# Exploring a minibinder against ribosomal protein uL24

The target was uL24, a protein of the large subunit of the bacterial ribosome. The site spanned several strands and their neighbouring loops, where lysines and arginines lay among hydrophobic side chains. All structures and binding effects described here were computed, and none was measured in a laboratory.

Target sequence: MMSARIKKGDMVEIVAGNDKGARGEVIRVARKNGKIRVAVQGANIRKKHQKQQQVAGARQNLAPGIIQFEGLMDISNVMLIDPKEDKPTRVGSRRNEKGKLESRVARRSGEALGK

Starting binder: MEELVKLFKERFGVTAEELDNALSFISIVLELDEKEVKIEYKAALDVVKKQDDKKKLAKDIWIEVERRVDPEENPEGYNKEGEDFIKRFNSILN

Modelled complex:
């Protein structure tokens, strides 16, 4: 049974770390080793160089370049913005009589967020 | 993968190095580990075998990688990062 949590497309506020106070849309969710991490548009901007690799491998890059992107951060660093009250909120769930998720809800206002 | 490189060279004249550059963009942005990079290559191969439209390759590859790496979290796949990849990937193809 899926738990209600932050998903791609949600508007969030960063509540911990260097980008605390920033707001943006969740553009990626990644689950690895039991941890959920998210990328938030405009936050945690990272720069990486595409460098030529000397090791024999599939990932040789002959032309260096700089890639800027929103880096992943732990989901605990973000909170959903309640669309009605425009403030950080926890996410709850509304379930039908069979226990299946009907909608996520913003706990602050009770506003339905969809699945 | 030699098959993926062969197909891209045959269809688009893209070198192995240009292809690796485009695919490494995905792996950097999605922060893929070594197992997931193997998934990325297989996803790209499967897409190019089915998709003949050059303009749709980048989008389809990105979507398929996201679906395979995080199937429960990214059922729709595509996002704004994919748009930047599409532009970069297409620039390598032409």
């Amino acid at each position: 049974m899926m738990s209600a949590r932050i998903k791609k497309g949600d508007m969030v506020e960063i509540v911990a770390g260097n980008d605390k106070g920033a707001r943006g849309e969740v553009i990626r969710v990644a689950r690895k080793n039991g941890k959920i991490r998210v990328a938030v548009q405009g936050a945690n901007i990272r720069k990486k160089h595409q460098k030529q690799q000397q090791v024999a491998g599939a990932r040789q890059n002959l032309a260096p370049g700089i890639i800027q992107f929103e880096g992943l951060m732990d989901i605990s660093n973000v909170m959903l913005i309640d669309p009605k009250e425009d403030k950080p909120t926890r996410v709850g769930s509304r379930r039908n009589e069979k226990g299946k998720l009907e909608s996520r809800v913003a706990r602050r206002s009770g506003e339905a967020l969809g699945k | 993968m030699e098959e993926l490189v062969k197909l891209f060279k045959e269809r688009f004249g893209v070198t192995a190095e240009e292809l690796d550059n485009a695919l490494s963009f995905i792996s950097i942005v999605l922060e893929l580990d070594e197992k997931e990079v193997k998934i990325e290559y297989k996803a790209a191969l499967d897409v190019v075998k089915k998709q003949d439209d050059k303009k749709k390759l980048a989008k389809d590859i990105w979507i398929e990688v996201e679906r395979r790496v995080d199937p429960e979290e990214n059922p729709e796949g595509y996002n704004k990062e994919g748009e930047d990849f599409i532009k970069r990937f297409n620039s390598i193809l032409n």

The 94-residue binder placed its second helix against target Gln50, Ile67 and Phe69, while two acidic loops approached target Arg5, Arg31 and Arg37. Each trial mutated the best binder so far, called the reference, and was compared with it.

## Trial 1: E17R+E73I

E17R+E73I was predicted to impair binding severely. Glu17, in binder helix 2, had rested on target Leu62, while the loop residue Glu73 had formed salt bridges with target Arg5 and Arg31. The variant had no reliable placement. Removing two acids beside a basic surface probably hurt, though their effects could not be separated.

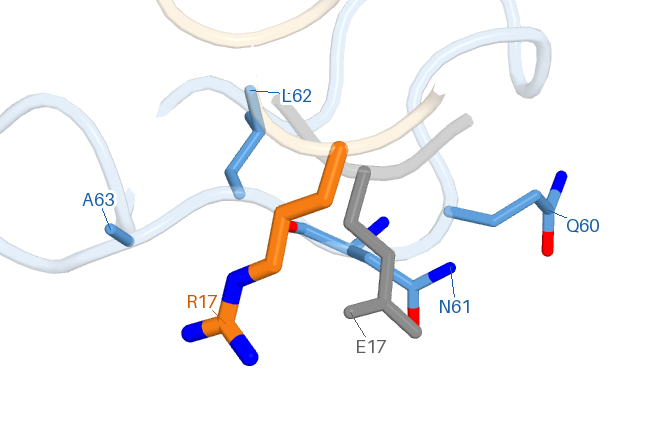
E17R near target Asn61 and Leu62, with the old side chain gray, the new one orange and target residues blue. Each close-up shows one of several predicted models, with close polar atoms joined by dashes; some don't hold up in repeat predictions, and the text doesn't count them.

## Trial 2: S27T+R88G

With S27T+R88G, the binder was predicted to bind more weakly. Neither serine nor threonine at binder position 27 made lasting contact. Arg88, in helix 5, had grazed target Gln50, Ile66 and Ile67, and glycine lost that reach. The binder shifted, and its Glu31 lost a hydrogen bond to the target's Leu72 backbone. Glycine may have loosened the helix.

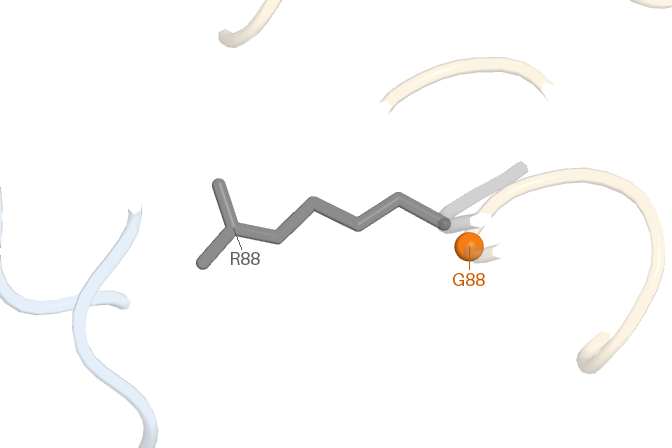
R88G, with the old binder laid onto the new pose and no target residue near enough to draw.

## Trial 3: N21R+V37E

N21R+V37E was predicted to diminish binding sharply. Asn21 in binder helix 2 had hydrogen-bonded to target Gln50, whereas Val37 in helix 3 had no steady partner. No trustworthy complex emerged. Arginine may have been too long for the Gln50 contact, or glutamate may have disturbed the binder's fold.

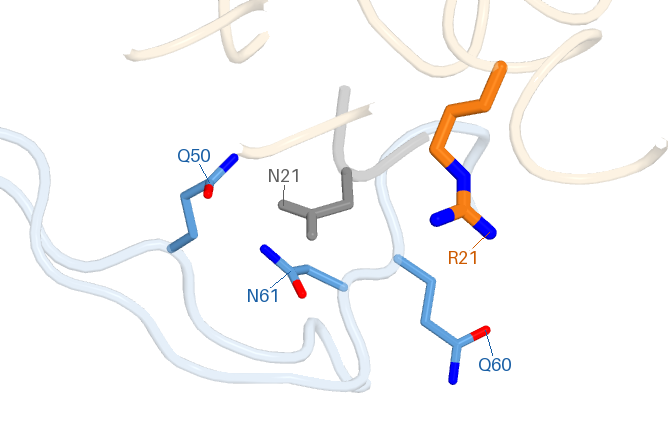
N21R laid onto the earlier pose, near target Gln50, Gln60 and Asn61.

## Trial 4: E31M+D70G

The pair E31M+D70G was predicted to impair binding greatly. The binder's Glu31 had paired with target Arg37 and hydrogen-bonded to the Leu72 backbone. In another loop, its Asp70 had bonded to the target's Arg31 backbone. Neither new side chain could supply those polar contacts, which may explain why the binding mode became uncertain.

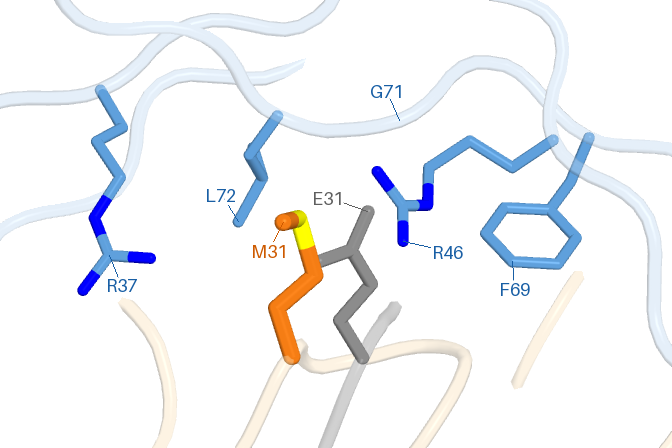
E31M beside target Arg37, Arg46, Phe69 and Leu72.

## Trial 5: D70N+K80E

D70N+K80E was predicted to improve binding. The binder's Asn70 kept the hydrogen bond to the target's Arg31 backbone and added one to the Val29 backbone, plausibly because an amide can donate as well as accept. In helix 5, Glu80 gave up lysine's contact with target Gln41, but its charge may have suited the basic surface. Binder Glu66 replaced Glu81 as the salt-bridge partner of target Arg28. Neither mutation could be credited alone, and both entered the reference.

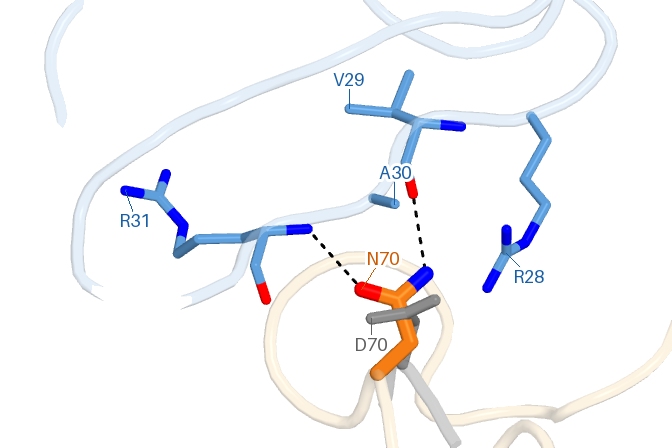
D70N alongside target Val29, Ala30 and Arg31.

## Trial 6: E36D

E36D was predicted to make the binder bind far more weakly. Glu36, in binder helix 3, had lain against target Lys32 and formed a salt bridge with it. Aspartate kept the charge, yet the complex could not be modelled with confidence. Its shorter reach or poorer fit to a helix may have been responsible.

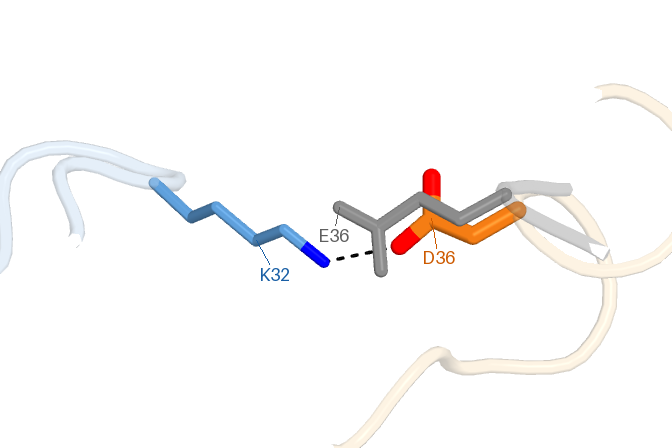
E36D next to target Lys32.

## Trial 7: E73R+L93Q

E73R+L93Q was predicted to diminish binding drastically. No dependable pose remained. Leu93, at the end of binder helix 5, had made no lasting target contact, so the likelier cause was Arg73, which put positive charge where glutamate had paired with target Arg5 and Arg31.

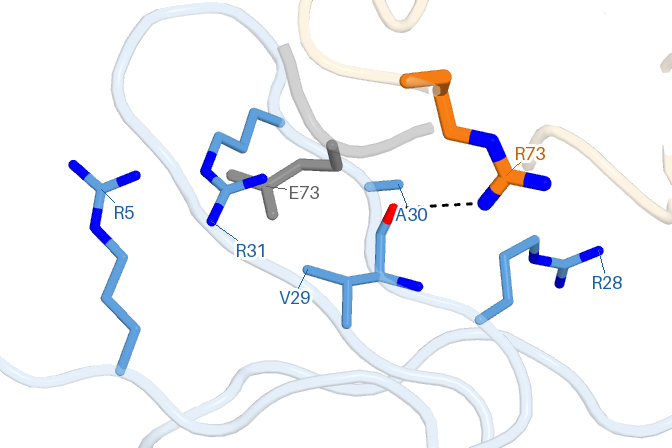
E73R near target Arg5, Val29 and Arg31.

## Trial 8: F25Y+E81F

The binder carrying F25Y+E81F was predicted to bind more tightly. Tyr25 in helix 2 lay against target Ile67, as phenylalanine had. In helix 5, Glu81 had touched target Ile27 while sitting near the like-charged target Glu70. Phe81 removed that repulsion and spread across target Ile27, Arg28, Ala39 and Phe69. Binder Glu31 also gained a salt bridge with target Arg46. The broader packing suggested a role for Phe81, although it was never tested alone. Both mutations were carried forward.

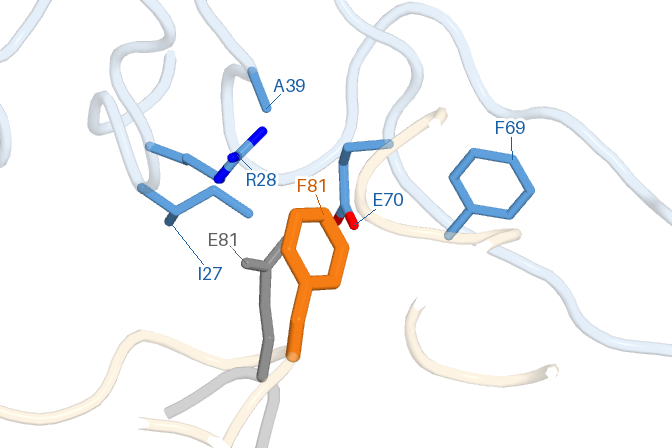
E81F among target Ile27, Arg28, Ala39, Phe69 and Glu70.

## Trial 9: R88E

R88E was predicted to impair binding. Glutamate brushed only target Gln50, losing arginine's light contacts with Ile66 and Ile67, and binder Asn21 stopped packing against Gln50. Together with the glycine variant, this suggested that arginine's long reach was useful here.

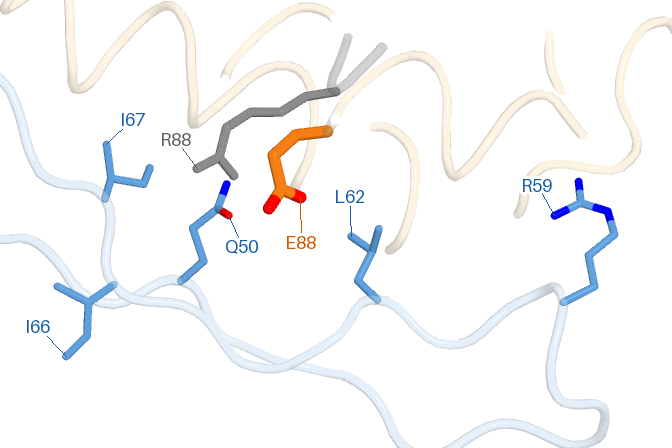
R88E near target Gln50, Ile66 and Ile67.

## Trial 10: Y78P

Y78P was predicted to boost binding. The backbone of this binder loop residue had hydrogen-bonded to target Lys8, which proline merely grazed, while binder Glu80 gained contact with target Ile27. These small changes did not clearly explain the gain, though proline may have stiffened the loop in a useful shape. The variant became the reference.

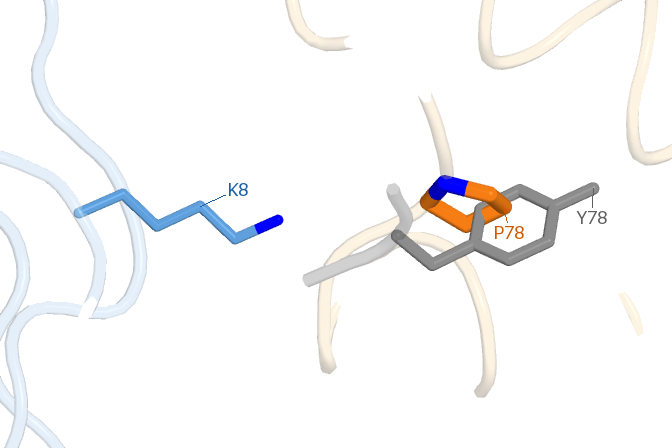
Y78P beside target Lys8.

## Trial 11: L30N+E80I

For L30N+E80I, the prediction was much weaker binding. The binder's Leu30, ending helix 2, had leaned on target Arg28, and its Glu80 on target Ile27. The variant found no convincing position. Losing either leucine's nonpolar surface or glutamate's charge could have contributed.

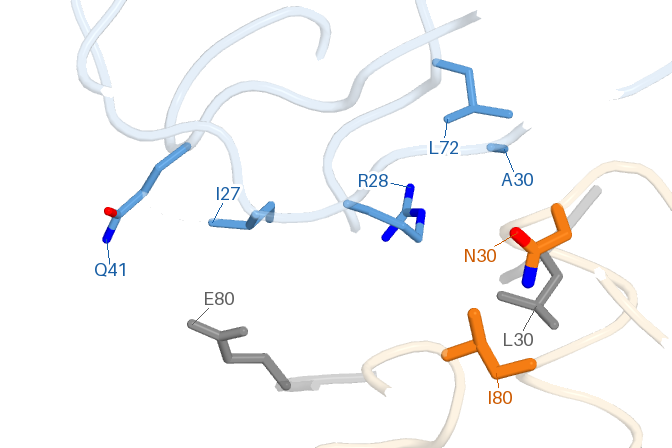
L30N+E80I near target Ile27, Arg28, Ala30 and Gln41.

## Trial 12: V29W

V29W was predicted to impair binding heavily. Val29 in binder helix 2 had fitted against target Phe69, and with tryptophan the docking became unreliable. The large ring system probably needed more room than this spot offered.

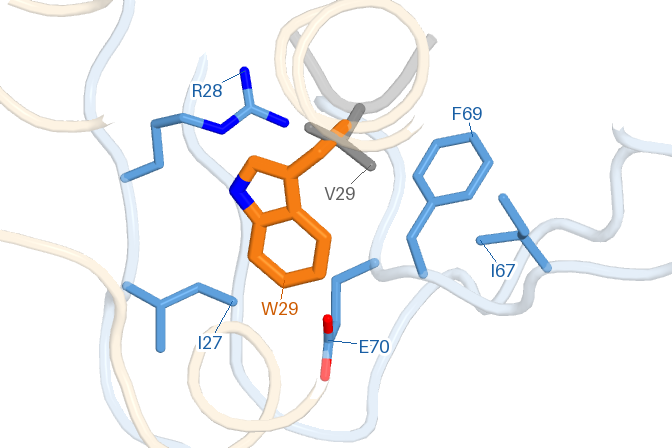
V29W near target Ile27, Ile67 and Phe69.

## Trial 13: D33E+E73R

D33E+E73R was predicted to diminish binding steeply. The binder's loop residue Asp33 had paired with target Lys32, and glutamate preserved its charge. Arg73 again reversed the charge facing target Arg5 and Arg31, and again no credible pose resulted. The repetition pointed toward position 73 without isolating it.

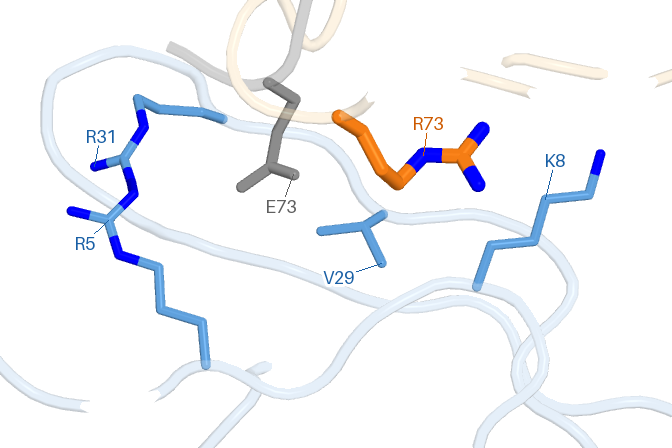
E73R near target Arg5, Lys8, Val29 and Arg31.

## Trial 14: N79D

With N79D, the binder was predicted to bind far more weakly. Its loop residue Asn79 had touched target Ile27 and hydrogen-bonded to that residue's backbone. Aspartate traded this for a salt bridge with target Arg28. Binder Glu80 also lost target Ile27, Phe81 exchanged target Ala39 for Phe69, and Asp33 lost target Lys32. The amide's backbone bond appeared to be worth more than another charge pair.

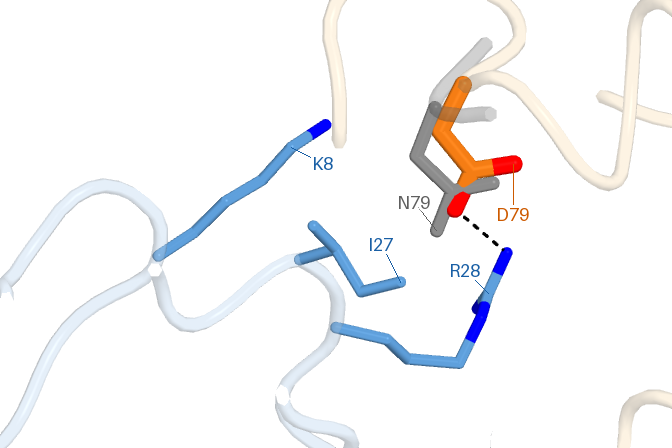
N79D beside target Lys8, Ile27 and Arg28.

## Trial 15: N70Q+E73H

N70Q+E73H was predicted to impair binding profoundly. The binder could no longer be placed with certainty. Glutamine may have overshot the target's Val29 and Arg31 backbone, where asparagine had bonded, while histidine lacked the negative charge that had engaged target Arg5 and Arg31.

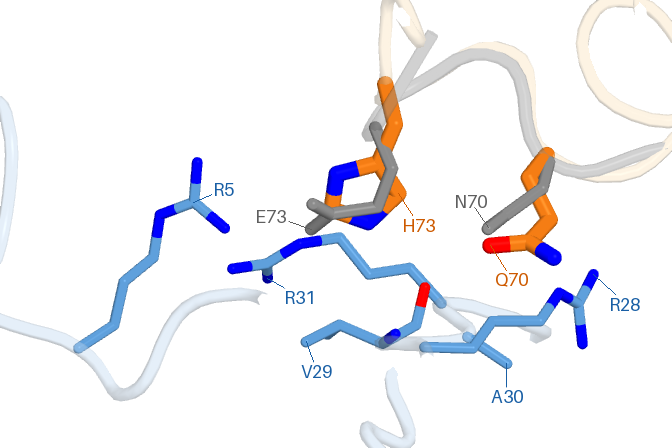
N70Q+E73H laid onto the earlier pose, near target Arg5, Val29 and Arg31.

## Trial 16: E31G

E31G alone was predicted to diminish binding greatly. The binder's Glu31 had bridged target Arg37 and Arg46, rested on Phe69 and Leu72, and bonded to the Leu72 backbone. Glycine left no well-defined complex. Along with the methionine variant, this suggested that the glutamate anchored its loop.

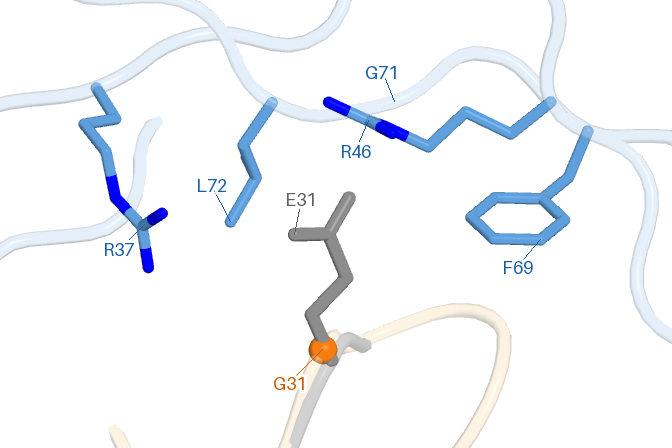
E31G laid onto the earlier pose, near target Arg37, Arg46 and Leu72.

## Trial 17: Y25T+G77L

The Y25T+G77L variant was predicted to bind much more weakly. The smaller Thr25 still touched target Ile67, while Leu77 lost glycine's faint contact with target Lys8. Binder Arg88 gained a bond to the target's Ile66 backbone, but binder Asn79 and Glu80 both lost target Ile27. Leucine may have distorted their loop, though losing the aromatic ring could also have mattered.

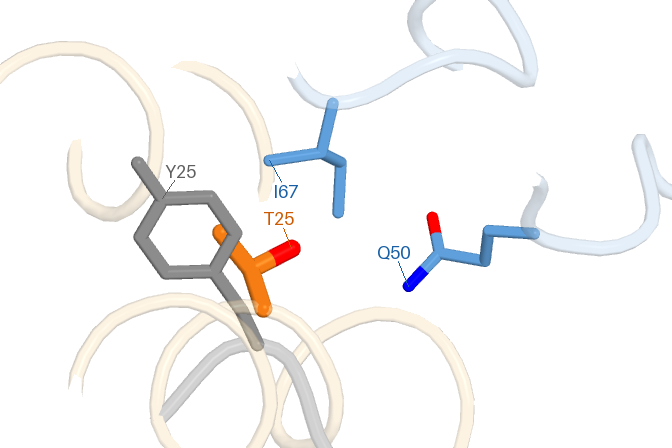
Y25T near target Gln50 and Ile67.

## What uL24 wants from a binder

The best design came from trial 10 and combined F25Y+D70N+Y78P+K80E+E81F. It had a confidently modelled interface and was predicted to bind far more tightly than the starting binder.

Final binder: MEELVKLFKERFGVTAEELDNALSYISIVLELDEKEVKIEYKAALDVVKKQDDKKKLAKDIWIEVERRVNPEENPEGPNEFGEDFIKRFNSILN

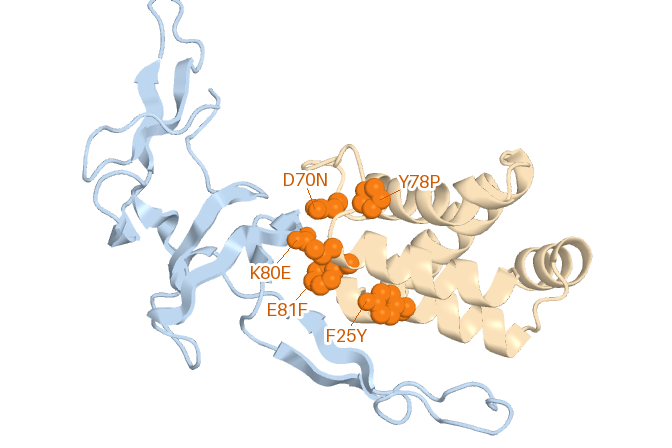
The final complex, with the target pale blue, the binder pale orange and the mutated side chains as orange spheres.

The predictions favored well-placed acids: binder Glu31 against target Arg37 and Arg46, Glu36 against Lys32, and Glu73 against Arg5 and Arg31. They also favored asparagines at binder positions 70 and 79, bonding to the target's backbone from Ile27 to Arg31, with proline at 78.

For packing, the favored binder set Tyr25, Ile28 and a compact Val29 against target Ile67 and Phe69, and Phe81 over target Ile27 and Ala39. Its Asn21 and Ser24 supplied hydrogen bonds to target Gln50, with Arg88 retained nearby.

The predictions argued against a bulky residue at binder position 29, a shortened acid at 36, and removal of the acid at 31 or, less directly, at 73. Although the target was basic, acids at binder positions 79 and 88 were disfavored, so negative charge was no substitute for a side chain that fitted its place.